Designing a minibinder against a bacterial DUF503 protein

The starting design is a 67-residue helical minibinder that lays its second and third helices across the strands of its target, a bacterial protein containing DUF503. However plausible they look, all structures and binding effects here are computed, not measured.

Target sequence: MGMVIGFGTISLRLPENNTLKGKRKIIKSILGKMKNTFNVSAAEVDYNDVHRKAEIGFSMVGNETGHINSKMDKLINMVDDSGIAELIDTQIEIMHC

Starting design: MDEKELEKELEDEFAKELKRLEKLLRRVSDKVMERLEKFLKTIEKFPPEAQVEIIKGVREQVEKALS

Folding the sequences together gives this model.
């Protein structure tokens, strides 16, 4: 009976964004997809006043490490498909329950 | 609500969600608090609102997984 929790941060750049209002719209969309499409708990955790950067903290539950890795791949693809956000770093730890 | 009162409310909500998560995870393993230590150290660096959001989401996901 396996349960694993994957958690960490994703660092993003928004190279064409010029306003905090624009950033909030972009980040809100990314957070919404993480939460509602991929069932990943997420929130912005740094660079809140910086319009071209964001750091997103996340956590997710899975039955094995492969499930966590699959979700991370999907998140990376979602960011790539956005055409607006550039993923510059990911940090992930996996806890086996 | 001023900033001190909001911070206290977020701390109280976090503590409540942590207790609920701990109770759920103890149904799976007696060693869960040792393993939760890394998780807690990582998220305690986040702003209080983010800490609450993340731990509540994990608690909900764990609760669903055990149901």

From binder helix 2, R35 and L36 rest on target M95, and F39 and T42 on target F7. In the following loop, F46 and P47 cover target V45. Along helix 3, E53 forms a salt bridge with target K35, E53 and I54 make backbone hydrogen bonds to target S41, Q61 meets target N39 and V61, and V62 and L66 lean on target M3.

Each mutant is built from and compared with the reference, the best design so far. Residues belong to the binder unless marked as the target's.

Does D30→P make a better binder, a worse binder, or an equivalent one? Prediction: a better binder, and the new reference. Neither residue at this loop position keeps contact with the target, but nearby V28 now reaches target C97. Proline may help by restricting the loop's shape.

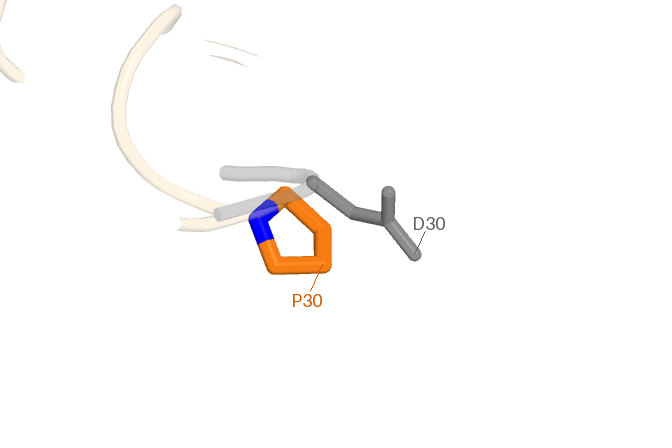
D30→P, with the old side chain gray and the new one orange; target residues, otherwise blue, are too distant to be drawn. Only one of the repeated predictions is pictured each time, with dashes for its possible hydrogen bonds; the text counts only contacts that most of the models share.

Do K31→G, M33→E, Q61→M and A65→E together hurt or help binding? Prediction: they help, and all are carried forward. On helix 3, M61 trades glutamine's hydrogen bond to the target backbone for broad packing over target N39, V40, S41, M60 and V61. E65 lies against target M3, which alanine only grazes, and hydrogen-bonds to target N63. Positions 31 and 33 stay off the interface, but the credit cannot be divided among the edits.

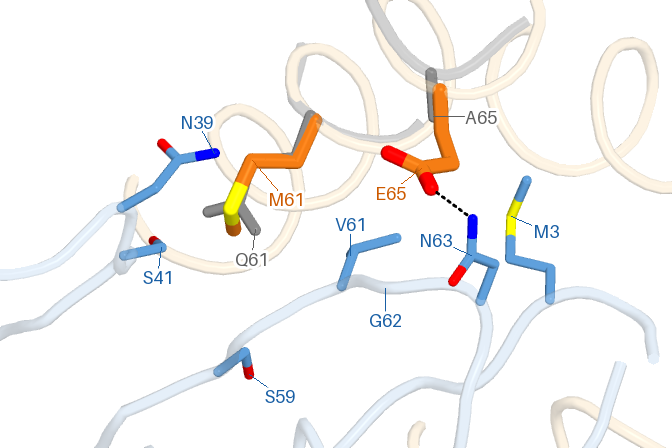
Q61→M and A65→E beside target M3, N39, S41, V61 and N63.

If M61→W goes into the binder, is the complex more or less stable? Prediction: less stable. Tryptophan keeps target N39 and V61 but loses target V40, S41 and M60, and the hydrogen bonds from I54 and E65 disappear. The rigid ring probably cannot follow this surface as flexible methionine does.

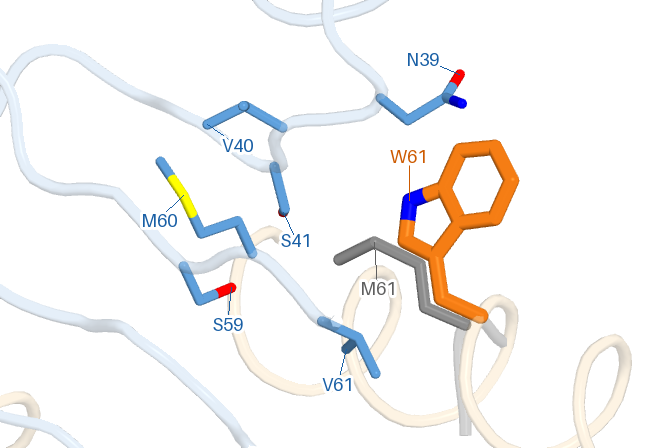
M61→W beside target N39, V40, S41, M60 and V61.

Is the mutant with L36→I, F46→Y, A50→R and E53→Y an improvement on the reference? Prediction: no, a large step backward. The binder shifts, with R50 forming salt bridges to target D46 and E55, and Y46 a hydrogen bond to target Q91. Y53 bonds to the target backbone in place of the bridge to target K35, while I36 lets go of target M95. The new polar contacts apparently fail to repay those lost.

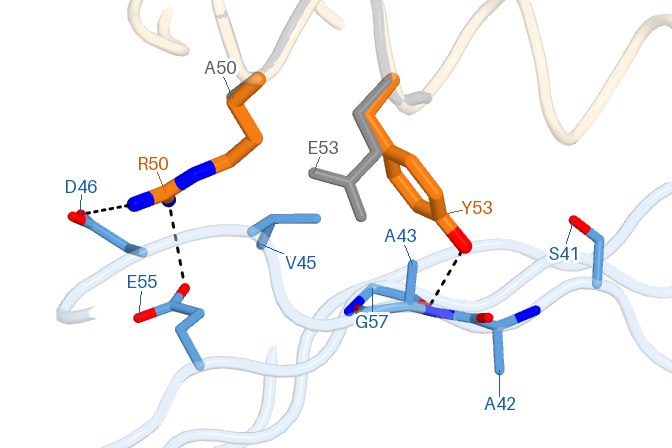
E53→Y and A50→R near target A42, D46, E55 and G57, with the old binder overlaid on the new pose.

How does E65→R look for binding? Prediction: unremarkable, with binding about unchanged, so E65 stays. Arginine lies on target V61 and G62 instead of target M3, yet still hydrogen-bonds to target N63. Reach may matter more than charge at this end of helix 3.

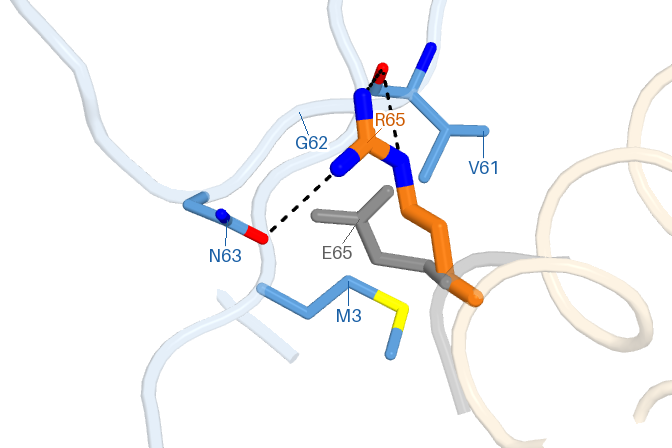
E65→R beside target M3, V61, G62 and N63.

Do E53→N and E65→D give a better, worse or equivalent binder? Prediction: a worse binder. Neutral N53 keeps the backbone hydrogen bond to target S41 but cannot form the salt bridge to target K35. D65, a carbon shorter than glutamate, loses the bond to target N63. Either loss could be responsible.

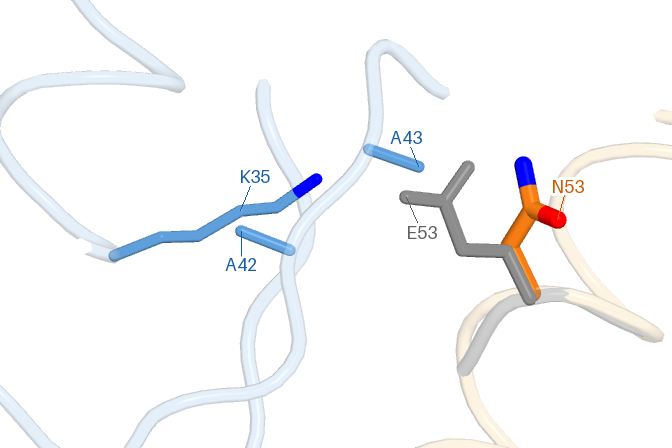
E53→N beside target K35, A42 and A43.

Does K38→R hurt or help binding? Prediction: neither, and K38 remains. Both side chains offer a positive charge from helix 2 and form a salt bridge with target E93, which likely makes them interchangeable.

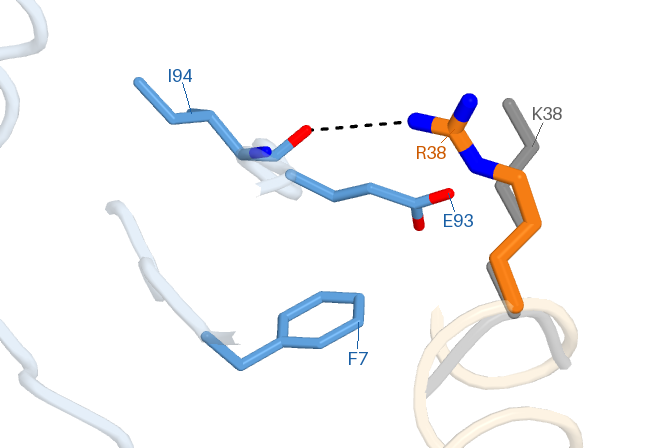
K38→R beside target F7, E93 and I94.

With K38→Y, E53→K, I54→F and V62→A, is the complex more or less stable? Prediction: much less stable. The salt bridges to target E93 and K35 vanish, and the small A62 no longer reaches target V61. F54 spreads over the target strands around S41 and F58, but that extra packing does not appear to compensate.

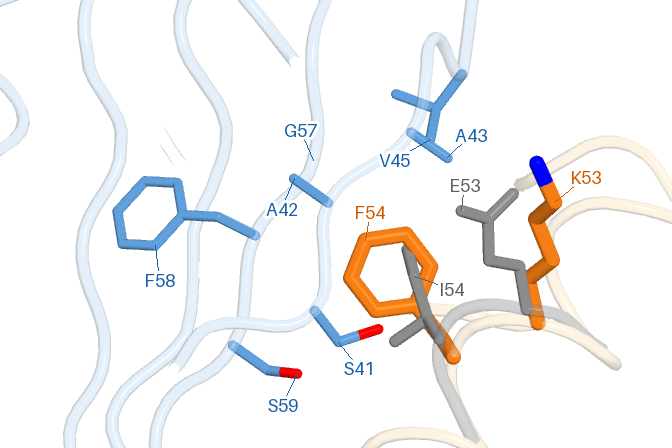
I54→F and E53→K beside target S41, A42, A43, G57 and F58.

Does the mutant carrying D2→S, I43→V and F46→Y improve on the reference? Prediction: yes, and it becomes the reference. In the loop, Y46 keeps target V45 but leaves target T9, while positions 2 and 43 have no lasting contact before or after. E53 gains packing against target A43, and I54 against target S41. These modest changes do not clearly explain the gain.

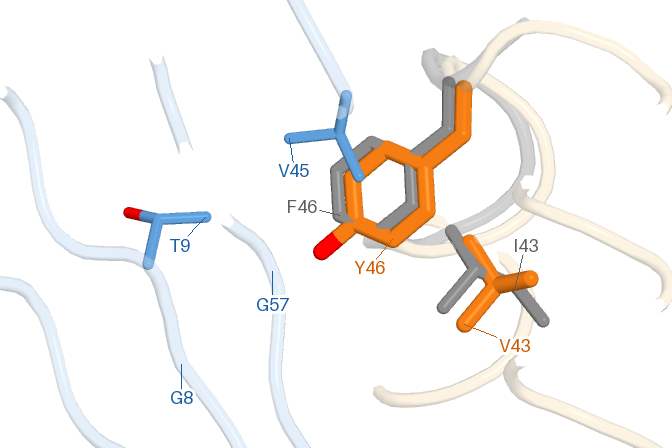
F46→Y and I43→V near target G8, T9, V45 and G57.

How do E53→K, G57→H and L66→W look for binding? Prediction: very poor; binding deteriorates sharply. The mutant cannot be placed reliably on the target, so only the old contacts offer clues. Lysine reverses the charge facing target K35, histidine adds bulk where glycine skims target S41, and tryptophan enlarges the side chain on target M3. Any of these could unseat helix 3.

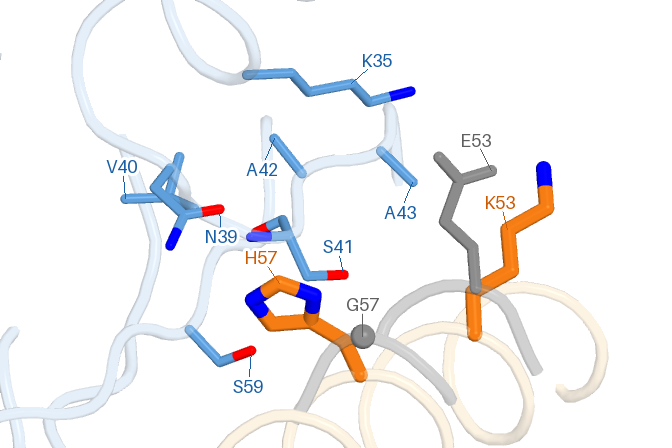
G57→H and E53→K with target K35, N39, S41 and A43.

Is the binder better, worse or equivalent with L25→I, F39→M and Y46→R? Prediction: much worse. I25 still meets target C97, and M39 still meets target F7 and M95, but R46 leaves target V45 to hydrogen-bond with target T9. The binder moves, P47 also comes off target V45, and E53 loses its salt bridge. An aromatic ring at 46 may help seat the loop, though this mutant does not isolate it.

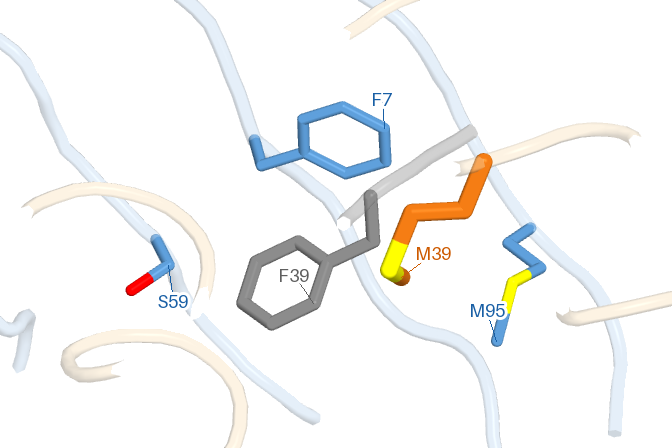
F39→M beside target F7, S59 and M95.

Do L25→E, S29→D and I54→V hurt or help binding? Prediction: they hurt badly. No trustworthy arrangement of the complex emerges. In the reference, L25 on helix 1 touches target C97, S29 lies near it, and I54 sits on target S41 and A42. Placing acids by a largely nonpolar patch could be costly, as could shortening residue 54.

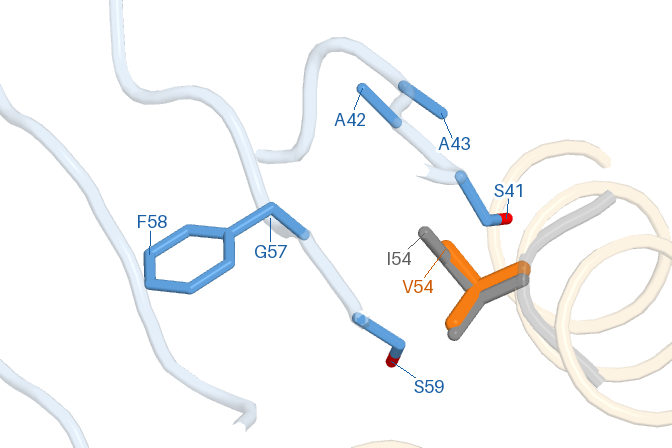
I54→V with target S41, A42, A43 and F58.

If V58→Q and M61→V go in, is the complex more or less stable? Prediction: far less stable. Q58 presses on target I5 and S59, which valine only brushes, while the new valine at 61 loses target N39, M60 and V61. The binder shifts, perhaps because helix 3 gains polar bulk at one spot and loses reach a turn later.

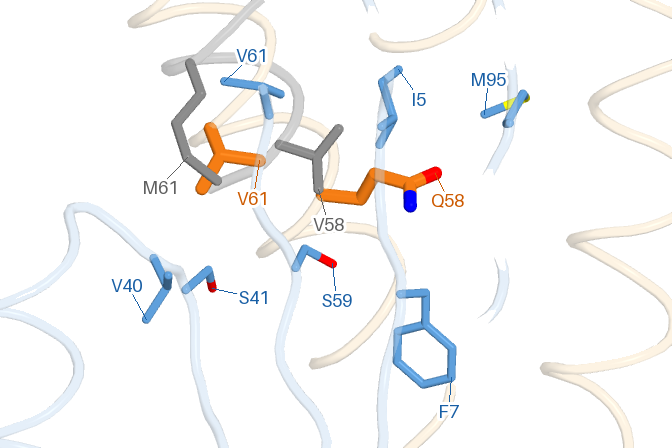
M61→V and V58→Q beside target I5, V40, S41, S59 and V61.

Would R35→M, Y46→I, E53→R and G57→P improve on the reference? Prediction: no, a large step backward. The mutant's position is too uncertain to read contacts from. The edits replace residues that meet target C97, V45 and K35, put a positive charge opposite that lysine, and introduce a proline likely to distort helix 3.

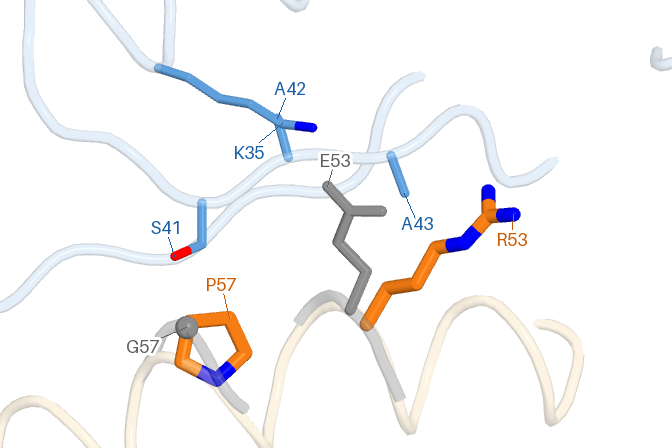
E53→R and G57→P with target K35, S41, A42 and A43.

How do L25→F, L36→V and K38→R look for binding? Prediction: essentially unchanged, so the reference stands. F25 meets target I5 instead of C97, V36 keeps target M95, and R38 pairs with target E93. Each edit preserves its position's nonpolar or positive character, which may be why the set is tolerated.

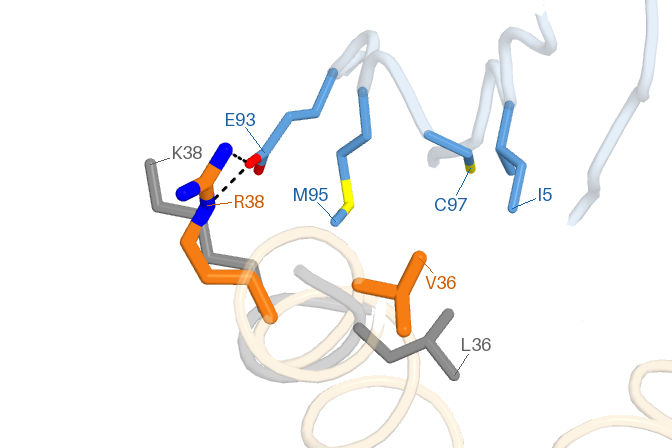
K38→R and L36→V beside target I5, E93, M95 and C97.

Do Y46→F and M61→V make a better, worse or equivalent binder? Prediction: a worse binder. F46 holds target V45 and adds target T9 and G57, but valine at 61 retains only target V61 from methionine's broad patch. I54 also loses its backbone hydrogen bond to target S41. The contacts point toward position 61, although both edits may contribute.

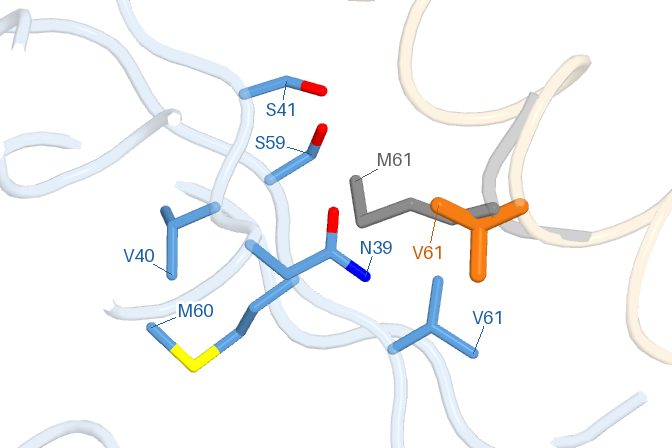
M61→V beside target N39, V40, S41, M60 and V61.

Do S29→Y and L40→I hurt or help binding? Prediction: they help, and both join the reference. Where serine scarcely reaches target C97, Y29 extends from its loop over target G2, M3 and C97 and hydrogen-bonds to the backbone of target M3. Position 40 stays off the interface. The tyrosine plausibly outweighs losses elsewhere, such as F39 leaving target M95, but it is not tested alone.

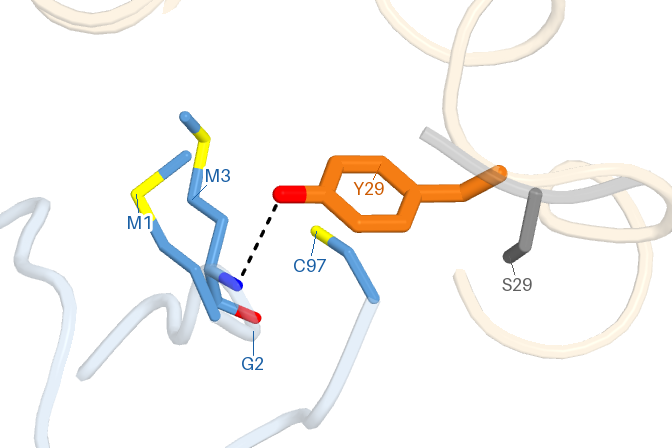
S29→Y beside target M1, G2, M3 and C97.

With K38→R, F39→L and E65→D, is the complex more or less stable? Prediction: much less stable. L39 still meets target I5 and F7, but the binder shifts: R38 loses target E93, D65 loses target M3 and N63, and L25, Y29 and V32 leave target C97. Since K38→R alone is neutral in an earlier reference, suspicion falls on the smaller side chains at 39 and 65.

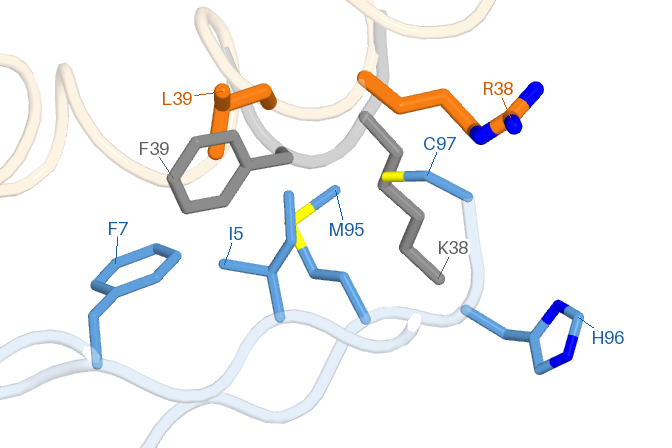
F39→L and K38→R near target I5, F7, M95 and C97, with the old binder overlaid on the new pose.

The best design overall carries D2→S, S29→Y, D30→P, K31→G, M33→E, L40→I, I43→V, F46→Y, Q61→M and A65→E. It is predicted to bind far better than the start, with a confidently modelled interface.

Final design: MSEKELEKELEDEFAKELKRLEKLLRRVYPGVEERLEKFIKTVEKYPPEAQVEIIKGVREMVEKELS

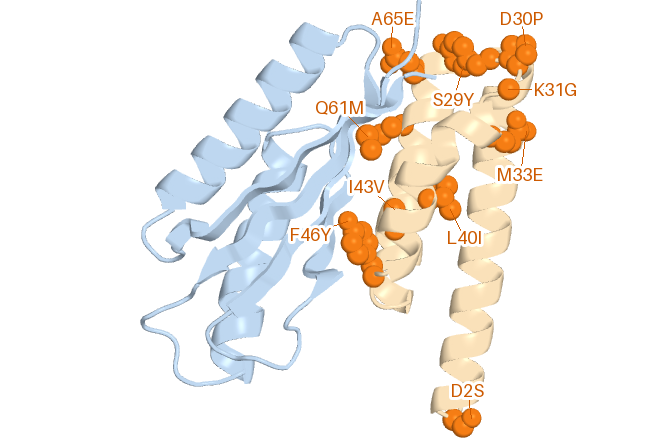
The final complex, with the target pale blue, the binder pale orange and side chains that differ from the start as orange spheres.

What does this target want from a binder? The predictions favor broad nonpolar packing across its strands, supported by polar side chains long enough to reach their partners. On helix 3, that means flexible methionine at 61, isoleucine at 54 against target S41, glutamate at 53 facing target K35, and a long hydrogen-bonding residue at 65, glutamate or arginine, for target N63. On helix 2, they favor a positive charge at 38 for target E93, phenylalanine at 39 over target F7, and a nonpolar residue at 36 that reaches target M95. In the loops, they favor an aromatic ring at 46 on target V45, proline at 30, and tyrosine at 29 where the target's two ends meet.

The predictions disfavor tryptophan at 61. With less certainty, because the edits come in groups, they also disfavor valine at 61, aspartate at 65, replacing E53, acids at 25 and 29, histidine or proline at 57, and glutamine at 58. Every mutant that shifts the binder's seating is predicted to bind much worse, so new contacts look most useful when they add to the existing fit.